# Nanobody designs against bacterial 5-hydroxyisourate hydrolase

Target, 5-hydroxyisourate hydrolase: MTRLSTHVLDQRNGKPAAGVLVTLTRVGDPEPIARLRTNADGRLDAPLLEEGEGGTYQLEFEVKDYFEASGVSSPFLDRVPVQVTLAATESYHVPLLITPWSYSVYRGS

Starting nanobody: QLQLVESGGGLVQAGGSMRLSCAASRNLHYLLMGWHRQAPGKQRELVAKIGSSKTTYADSVKGRFTISRDNTKNTVYLQMNSLKVEDTAVYYCAAGASSAYWDYWGQGTQVTVSS

Co-folded model of the target and the binder:
């Protein structure tokens, strides 16, 4: 049973990134299997994937829309895709750190 | 364009059995699948869910209902035994990546349990 969660941190403003749209797809399947917005803590109120199957998935974060909704120009980064291969029966936490010009992604502990 | 179609509903006497089917338009083996129901005047509630290897049931149906999945037929089943009048509801099939947000829903099938 595979579980996937995320957390978005706004490094430009030093705070959690609230209201970021996150889309999950299974590679090879064009239809989204989750579409959620981050809450006030920059987290999702539910996992992106719960009791799922291992495999290759893509997260997509609407970073430009987030910054511009908060009054910050974001002329460089637009949507940030993160493609990950998830093992069966593991939990993954995948934080994203963002500015209008850069992002960092990693597997959290 | 994922579609879910329920079938198998109808009228049944209390104490009887009925099996519901949910046919999916494509293979959903990697998704969480669930059966929900909505009785008149009540909120829709989760009845049973099935993930890749785990099943979960509402307390009100535990021991009487069984959810199962046949991935070769793209179909999820709900076997309902020892039916009670309070099981009367419209039953909906749903699919999603998490039980907190079911992105895909069928149109529902009526189950009516008479005394």
């Amino acid at each position: 049973m595979t579980r996937l969660s995320t957390h978005v941190l706004d490094q430009r403003n030093g705070k959690p990134a609230a209201g970021v749209l996150v889309t999950l797809t299974r590679v090879g399947d064009p239809e989204p299997i989750a579409r959620l917005r981050t809450n006030a803590d920059g987290r999702l109120d539910a996992p992106l994937l719960e009791e799922g199957e291992g495999g290759t998935y893509q997260l997509e974060f609407e970073v430009k829309d987030y910054f511009e909704a908060s009054g910050v120009s974001s002329p460089f980064l637009d949507r940030v895709p993160v493609q990950v291969t998830l093992a069966a029966t593991e939990s993954y936490h995948v934080p994203l750190l963002i500015t209008p010009w850069s992002y960092s992604v990693y597997r959290g502990s | 364009q994922l579609q879910l179609v329920e079938s198998g509903g109808g009228l049944v006497q209390a104490g009887g059995s009925m099996r519901l089917s949910c046919a999916a338009s494509r293979n959903l083996h990697y998704l969480l699948m669930g059966w929900h129901r909505q009785a008149p005047g009540k909120q829709r509630e989760l009845v049973a869910k099935i993930g890749s290897s785990k099943t979960t049931y509402a307390d009100s149906v535990k021991g009487r209902f069984t959810i199962s999945r046949d991935n070769t037929k793209n179909t999820v089943y709900l076997q309902m035994n020892s039916l009670k009048v309070e099981d009367t509801a419209v039953y909906y099939c749903a699919a999603g990546a998490s039980s907190a947000y079911w992105d895909y829903w069928g149109q529902g099938t009526q189950v009516t349990v008479s005394s």

All structures and binding outcomes described here are computed, and none is measured.

## CDR3 and the start of CDR1

The first design mutates aspartate 103 to leucine in the nanobody's CDR3, and predicted binding is greatly improved. The aspartate only grazes target Ile33, Ala34 and Arg35, whereas leucine rests against Pro32 and Ile33. Binder Ala97 also gains a main-chain hydrogen bond with Ile33, while binder Tyr101 loses its bond to the Pro47 backbone. A hydrocarbon probably suits this nonpolar patch better than a carboxylate, which is costly to pull out of water. This design becomes the current lead.

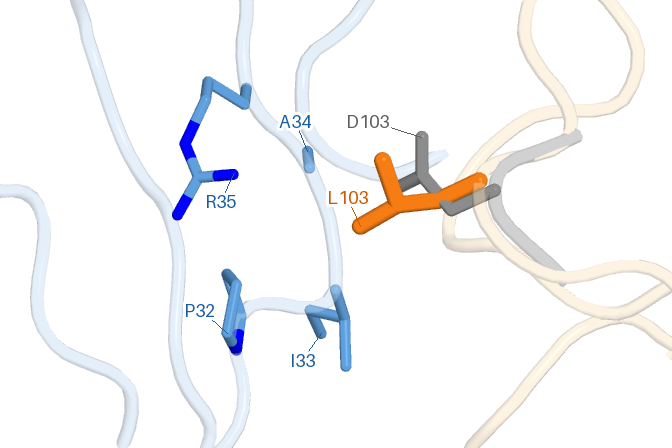
Aspartate 103 to leucine, with the old side chain in gray, the new one in orange and target Pro32, Ile33, Ala34 and Arg35 in blue. The close-ups each come from a single predicted structure, whose polar contacts are dashed; only those that persist from model to model count as bonds in the text.

Changing binder tyrosine 101 to glutamate leaves predicted binding essentially unchanged. Either side chain lies against target Leu36, so that contact does not seem to need a ring. Elsewhere, gains such as packing between binder Leu103 and target Ala34 may offset losses such as the salt bridge from binder Lys49 to target Glu51. The current lead keeps tyrosine.

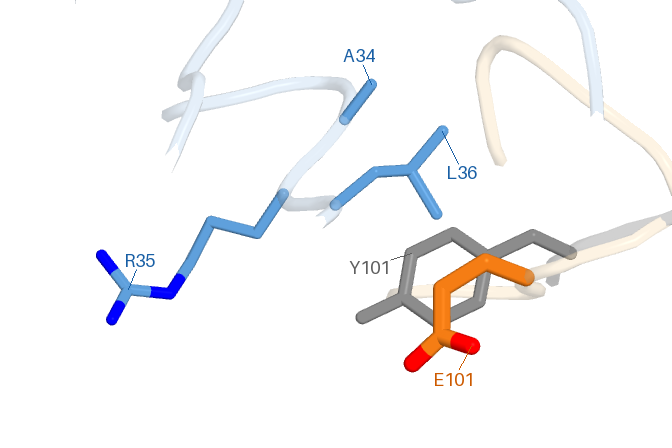
Tyrosine 101 to glutamate, beside target Ala34, Arg35 and Leu36.

In the same loop, serine 98 to tyrosine is computed to be highly unfavorable and is dropped. The serine hydroxyl hydrogen-bonds to target Glu50. With tyrosine the nanobody cannot be placed reliably, so its contacts are unknown, but the ring may be too large for the site.

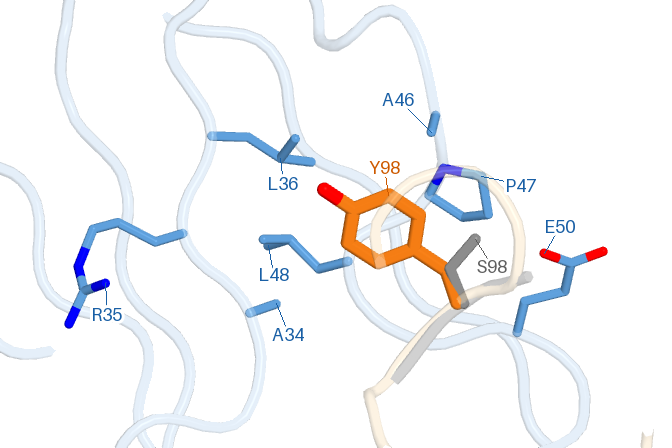
Serine 98 to tyrosine, near target Leu36, Pro47, Leu48 and Glu50.

The CDR1 mutation arginine 26 to histidine is predicted to be neutral. Arginine forms salt bridges with target Asp29 and Glu31, while histidine scarcely reaches Glu31. These charge pairs apparently add little, perhaps because water competes for them. The current lead stays as it is.

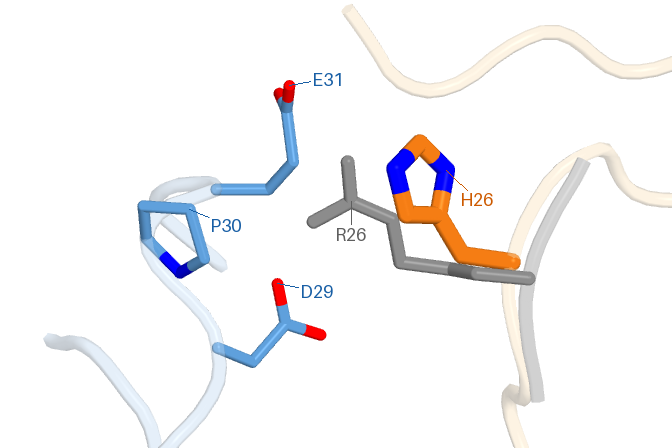
Binder arginine 26 to histidine, facing target Asp29, Pro30 and Glu31.

A design changing binder leucine 103 to lysine comes out behind in the prediction. Lysine still lies against target Pro32 and Ile33, but backbone hydrogen bonds are lost between binder Ala97 and target Ile33 and between binder Gln1 and target Glu31. As with aspartate, a charge seems poorly matched to this patch, and leucine stays.

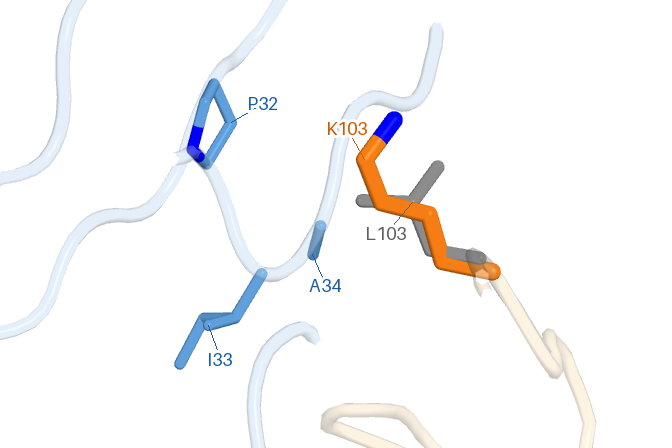
Leucine 103 to lysine, alongside target Pro32, Ile33 and Ala34.

Mutating binder serine 98 to asparagine is predicted to boost binding. The residue trades its hydrogen bond with target Glu50 for one with the Pro47 backbone. Binder Leu103 also picks up target Ala34, although binder Ser52 loses touch with Glu53. The amide plausibly reaches a better partner while remaining compact and polar. The current lead now carries Asn98 and Leu103.

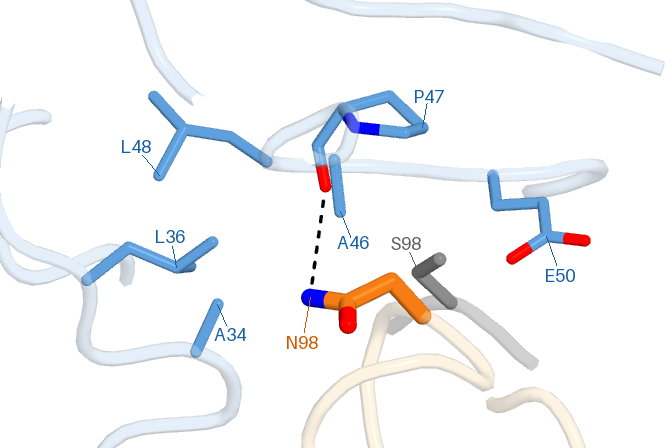
Serine 98 to asparagine, with target Ala46, Pro47, Leu48 and Glu50.

## CDR2 and the side chains of CDR3

In CDR2, glycine 51 to arginine reduces predicted binding and is not kept. Glycine makes only faint contact with target Glu51, whereas arginine hydrogen-bonds to the backbone of Glu50 and Glu51 and leans on Glu51 and Gly52. However, target Glu50 loses its salt bridge with binder Lys49 and its bond to the Ser99 backbone, and binder His29 loses its bond to Glu53. Making room for a side chain here may cost more than the new contacts return.

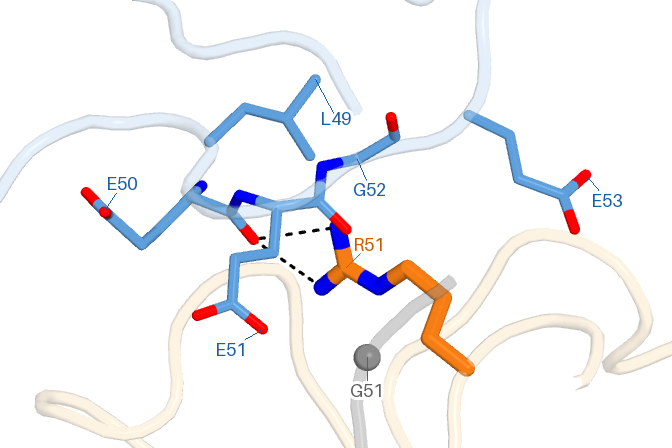
Glycine 51 to arginine, by the target loop from Leu49 to Glu53.

With binder tyrosine 101 mutated to phenylalanine, the design comes out level with the current lead in the prediction. Both rings touch target Leu36 and Ala46, which suggests that the hydroxyl contributes little. The mutation is not carried forward.

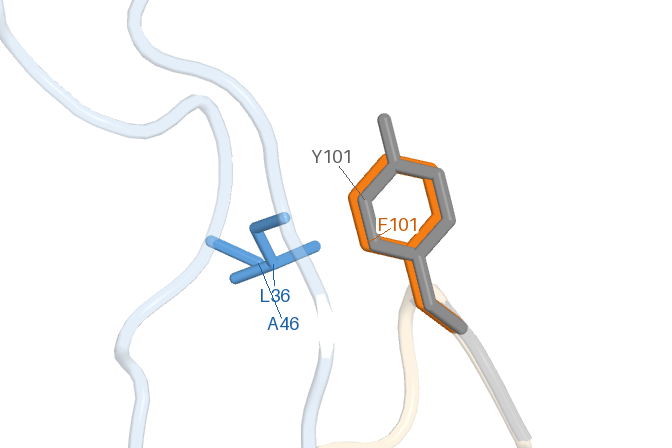
Tyrosine 101 to phenylalanine, next to target Leu36 and Ala46.

Further along CDR3, leucine 103 to phenylalanine is predicted to be deleterious. The ring keeps leucine's contacts with target Pro32, Ile33 and Ala34 and extends to Arg35, and CDR2 gains polar contacts with target Glu51. These contacts do not explain the result, though a rigid, flat ring may fit less comfortably than a branched chain. Leucine is retained.

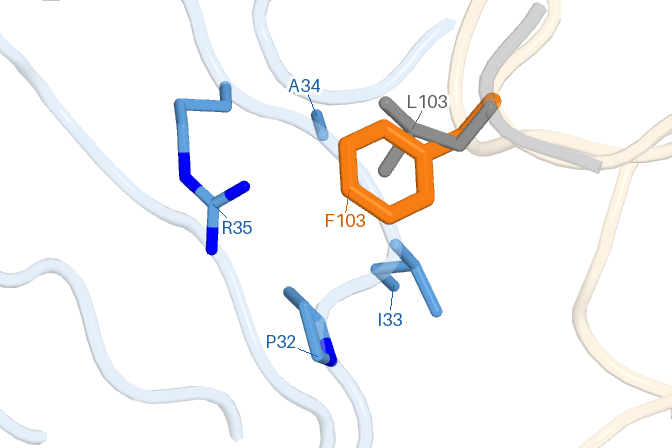
Leucine 103 to phenylalanine, along target Pro32 to Arg35.

Predicted binding is reduced when the neighboring binder residue changes from tyrosine 104 to glutamine. Tyrosine sits against target Pro32 and hydrogen-bonds to its backbone, while glutamine finds no lasting partner. Binder Leu103 also loses contact with Pro32 and Ala34, so the ring may help to position its neighbor. The current lead keeps Tyr104.

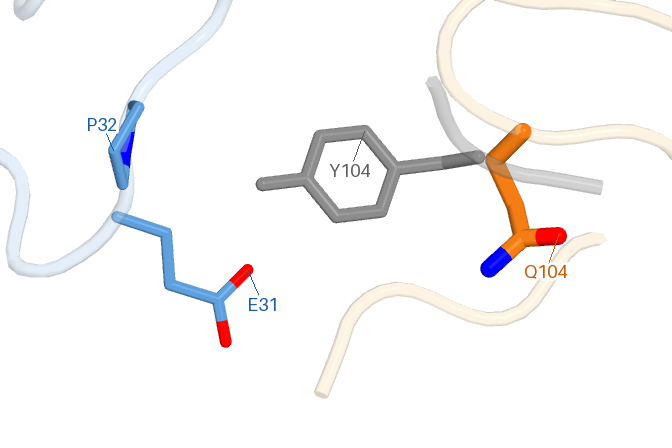
Tyrosine 104 to glutamine, near target Glu31 and Pro32.

A design taking binder asparagine 98 to arginine falls far behind in the prediction and is set aside. Arginine preserves the hydrogen bond to the target's Pro47 backbone, adds another to the Ala46 backbone and presses against Ala46 and Leu48. Meanwhile binder Tyr101 loses its packing against Leu36 and Ala46. The long, charged side chain probably crowds a site shared with other CDR3 residues.

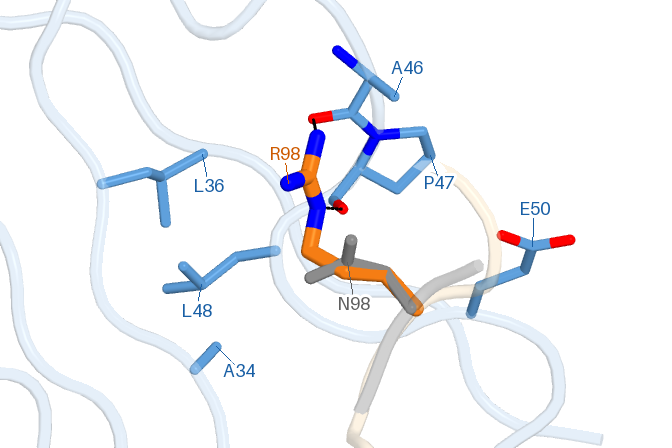
Asparagine 98 to arginine, among target Leu36, Ala46, Pro47 and Leu48.

Back in CDR2, glycine 51 to tyrosine is predicted to diminish binding sharply. Where glycine just brushes target Glu51, tyrosine contacts Met1, Glu51, Gly52 and Glu53 and hydrogen-bonds to the backbone of Gly52 and Glu53. The added contacts do not account for the drop. Together with the arginine result, it suggests that this position needs glycine's small size or backbone freedom, and glycine stays.

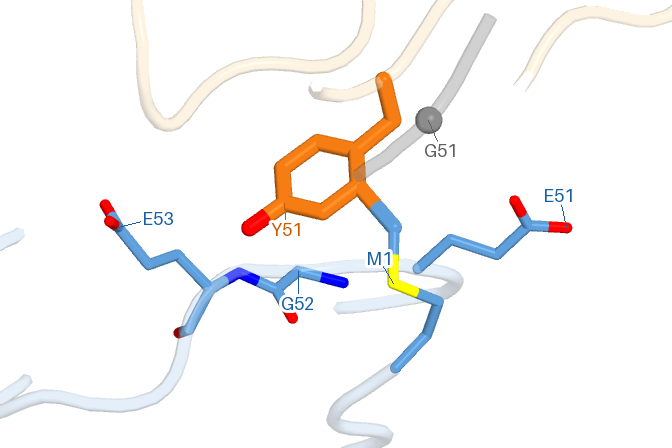
Glycine 51 to tyrosine, with target Met1, Glu51, Gly52 and Glu53.

## Along the target loop from Leu49 to Glu53

The CDR3 mutation alanine 97 to proline is computed to be strongly unfavorable. Alanine nestles against target Ile33 and Leu49 and forms main-chain hydrogen bonds with Ile33 and Glu50. The proline design yields no dependable bound structure and is discarded. Proline lacks an amide hydrogen and restricts the backbone, either of which could disrupt this close fit.

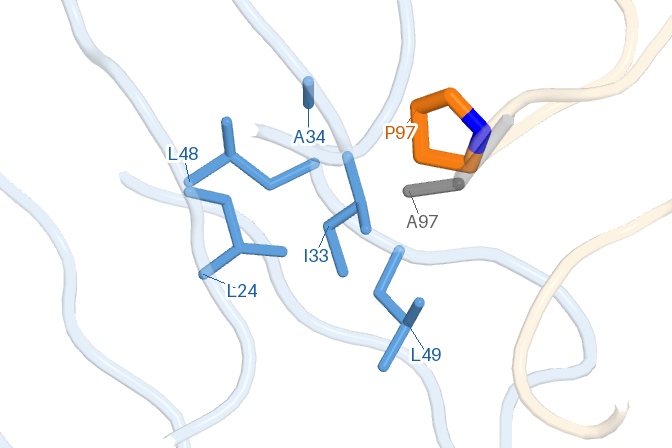
Alanine 97 to proline, near target Leu24, Ile33 and Leu49.

In CDR1, histidine 29 to arginine leaves predicted binding about the same. A hydrogen bond to target Glu53 gives way to a salt bridge and packing with the same residue. The glutamate seems equally well served by either partner, and the current lead keeps histidine.

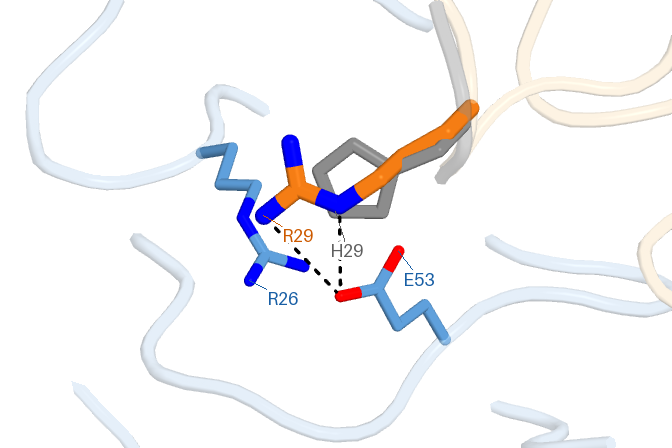
Histidine 29 to arginine, opposite target Arg26 and Glu53.

Mutating binder leucine 32 to aspartate is predicted to be severely deleterious. Leucine lies against target Glu50 and Glu51, and with aspartate the prediction settles on no trustworthy arrangement of the complex. Repulsion between the new carboxylate and those glutamates is a likely cause, along with lost packing. Leu32 remains.

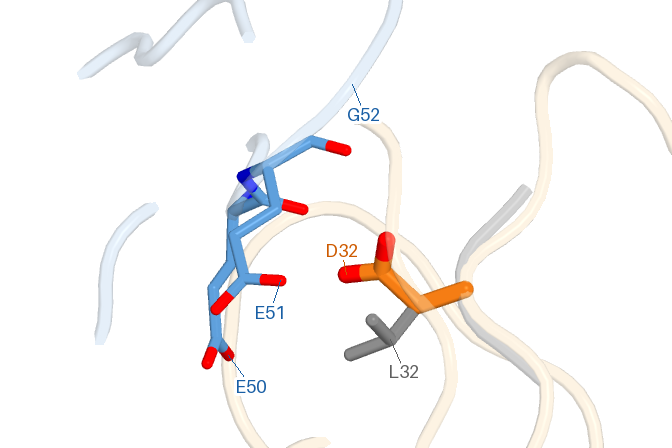
Leucine 32 to aspartate, overlaid on the current lead's pose beside target Glu50, Glu51 and Gly52.

## The middle of CDR3

The design that changes binder tyrosine 101 to glutamine comes out ahead in the prediction. Tyrosine contacts target Leu36 and Ala46, while glutamine keeps Leu36, settles against Arg35 and hydrogen-bonds to the Arg35 backbone. Elsewhere, binder Leu2 gains contact with target Glu31, and binder Tyr30 and Leu103 lose Glu53 and Pro32, respectively. The new hydrogen bond may be what matters, since tyrosine, phenylalanine and the similarly sized glutamate all lack it. Gln101 joins Asn98 and Leu103 in the current lead.

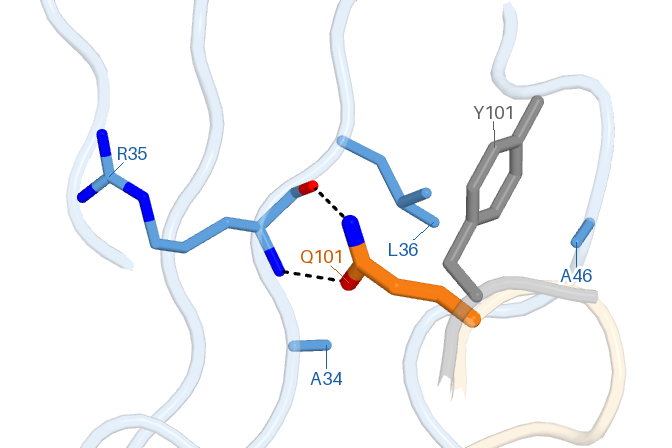
Tyrosine 101 to glutamine, with target Ala34, Arg35, Leu36 and Ala46.

Nearby in the binder, serine 99 to tyrosine is computed to be unfavorable and is left out. The main chain still bonds to target Glu50, but ring packing replaces the side-chain hydrogen bond, and binder Lys49 loses its salt bridge to that glutamate. A small hydroxyl probably lets polar partners gather around the carboxylate more easily.

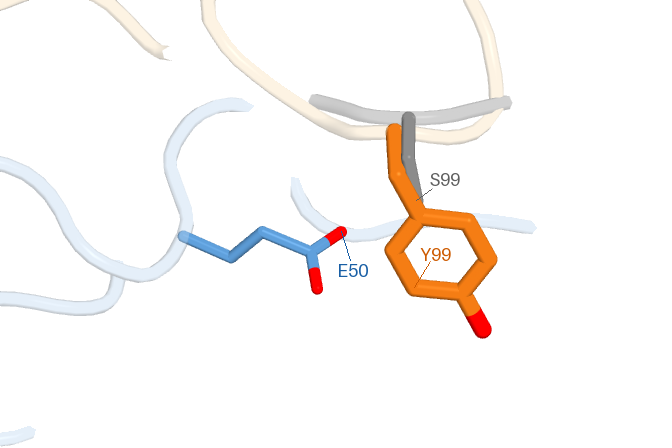
Serine 99 to tyrosine, beside target Glu50.

Predicted binding is greatly reduced by changing binder asparagine 98 to valine. Valine touches target Pro47 and Glu50, but its side chain cannot make asparagine's hydrogen bond to the Pro47 backbone. Small size alone therefore seems insufficient, and branching close to the main chain may also strain the loop. Asparagine is kept.

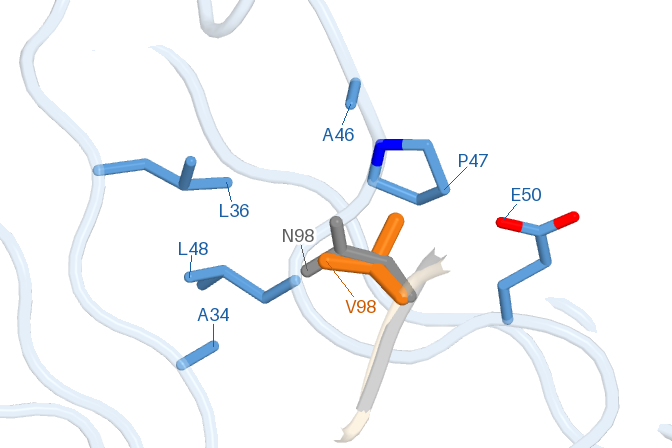
Asparagine 98 to valine, near target Ala46, Pro47, Leu48 and Glu50.

Mutating binder alanine 97 to glutamate is predicted to diminish binding drastically. Alanine's methyl group fits against target Ile33 and Leu49, whereas the glutamate design has no credible binding geometry. A larger, charged group probably cannot occupy this nonpolar spot, especially with target Glu50 close by. The current lead retains alanine.

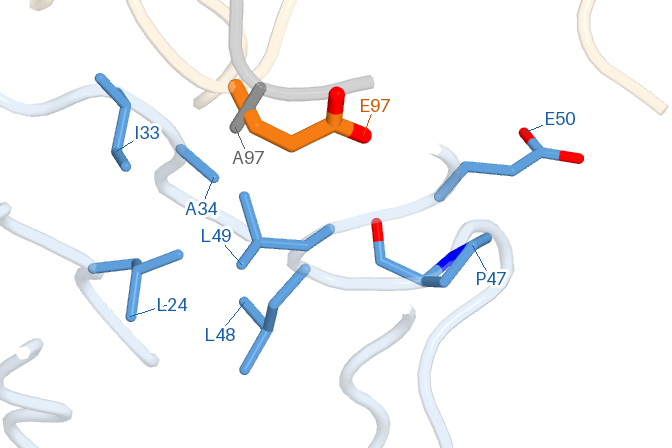
Alanine 97 to glutamate, among target Leu24, Ile33, Leu49 and Glu50.

## The whole interface

The best design overall combines aspartate 103 to leucine, serine 98 to asparagine and tyrosine 101 to glutamine. Its predicted binding is greatly improved over the starting nanobody, and its interface is modelled with confidence.

Final nanobody: QLQLVESGGGLVQAGGSMRLSCAASRNLHYLLMGWHRQAPGKQRELVAKIGSSKTTYADSVKGRFTISRDNTKNTVYLQMNSLKVEDTAVYYCAAGANSAQWLYWGQGTQVTVSS

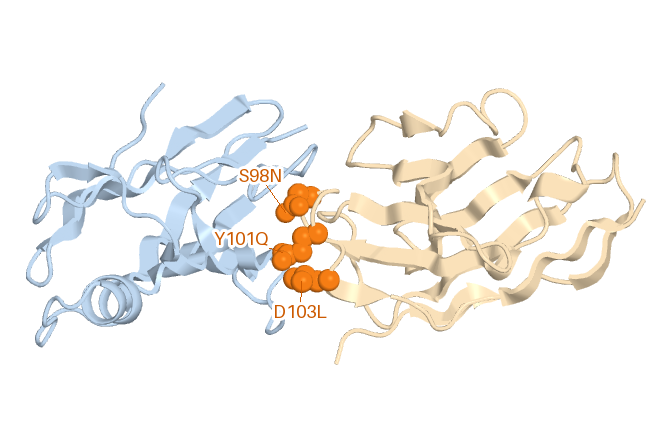
The final complex, with the target in pale blue, the nanobody in pale orange and the mutated side chains Asn98, Gln101 and Leu103 as orange spheres.

The predictions favor a binder whose CDR3 fits closely against target Pro32 to Leu36 and Pro47 to Glu50. At its center they favor alanine at binder position 97, small and nonpolar with a backbone free to hydrogen-bond. Compact polar residues do best next to it, with asparagine at 98 for the target's Pro47 backbone and serine at 99 for Glu50. Position 101 tolerates several side chains but does best with glutamine, which reaches the target's Arg35 backbone. Leucine is preferred at 103, over target Ile33 and Ala34, as is tyrosine at 104, by Pro32.

Outside CDR3, the predictions favor keeping binder Gly51 and Leu32 near the target's acidic loop, while binder positions 26 and 29 accept either histidine or arginine. They argue against proline or glutamate at 97, bulky or purely nonpolar residues at 98, a large ring at 99, a charge or an aromatic ring at 103, glutamine at 104, an acid at 32 and large side chains at 51, even when the larger residue touches more of the target.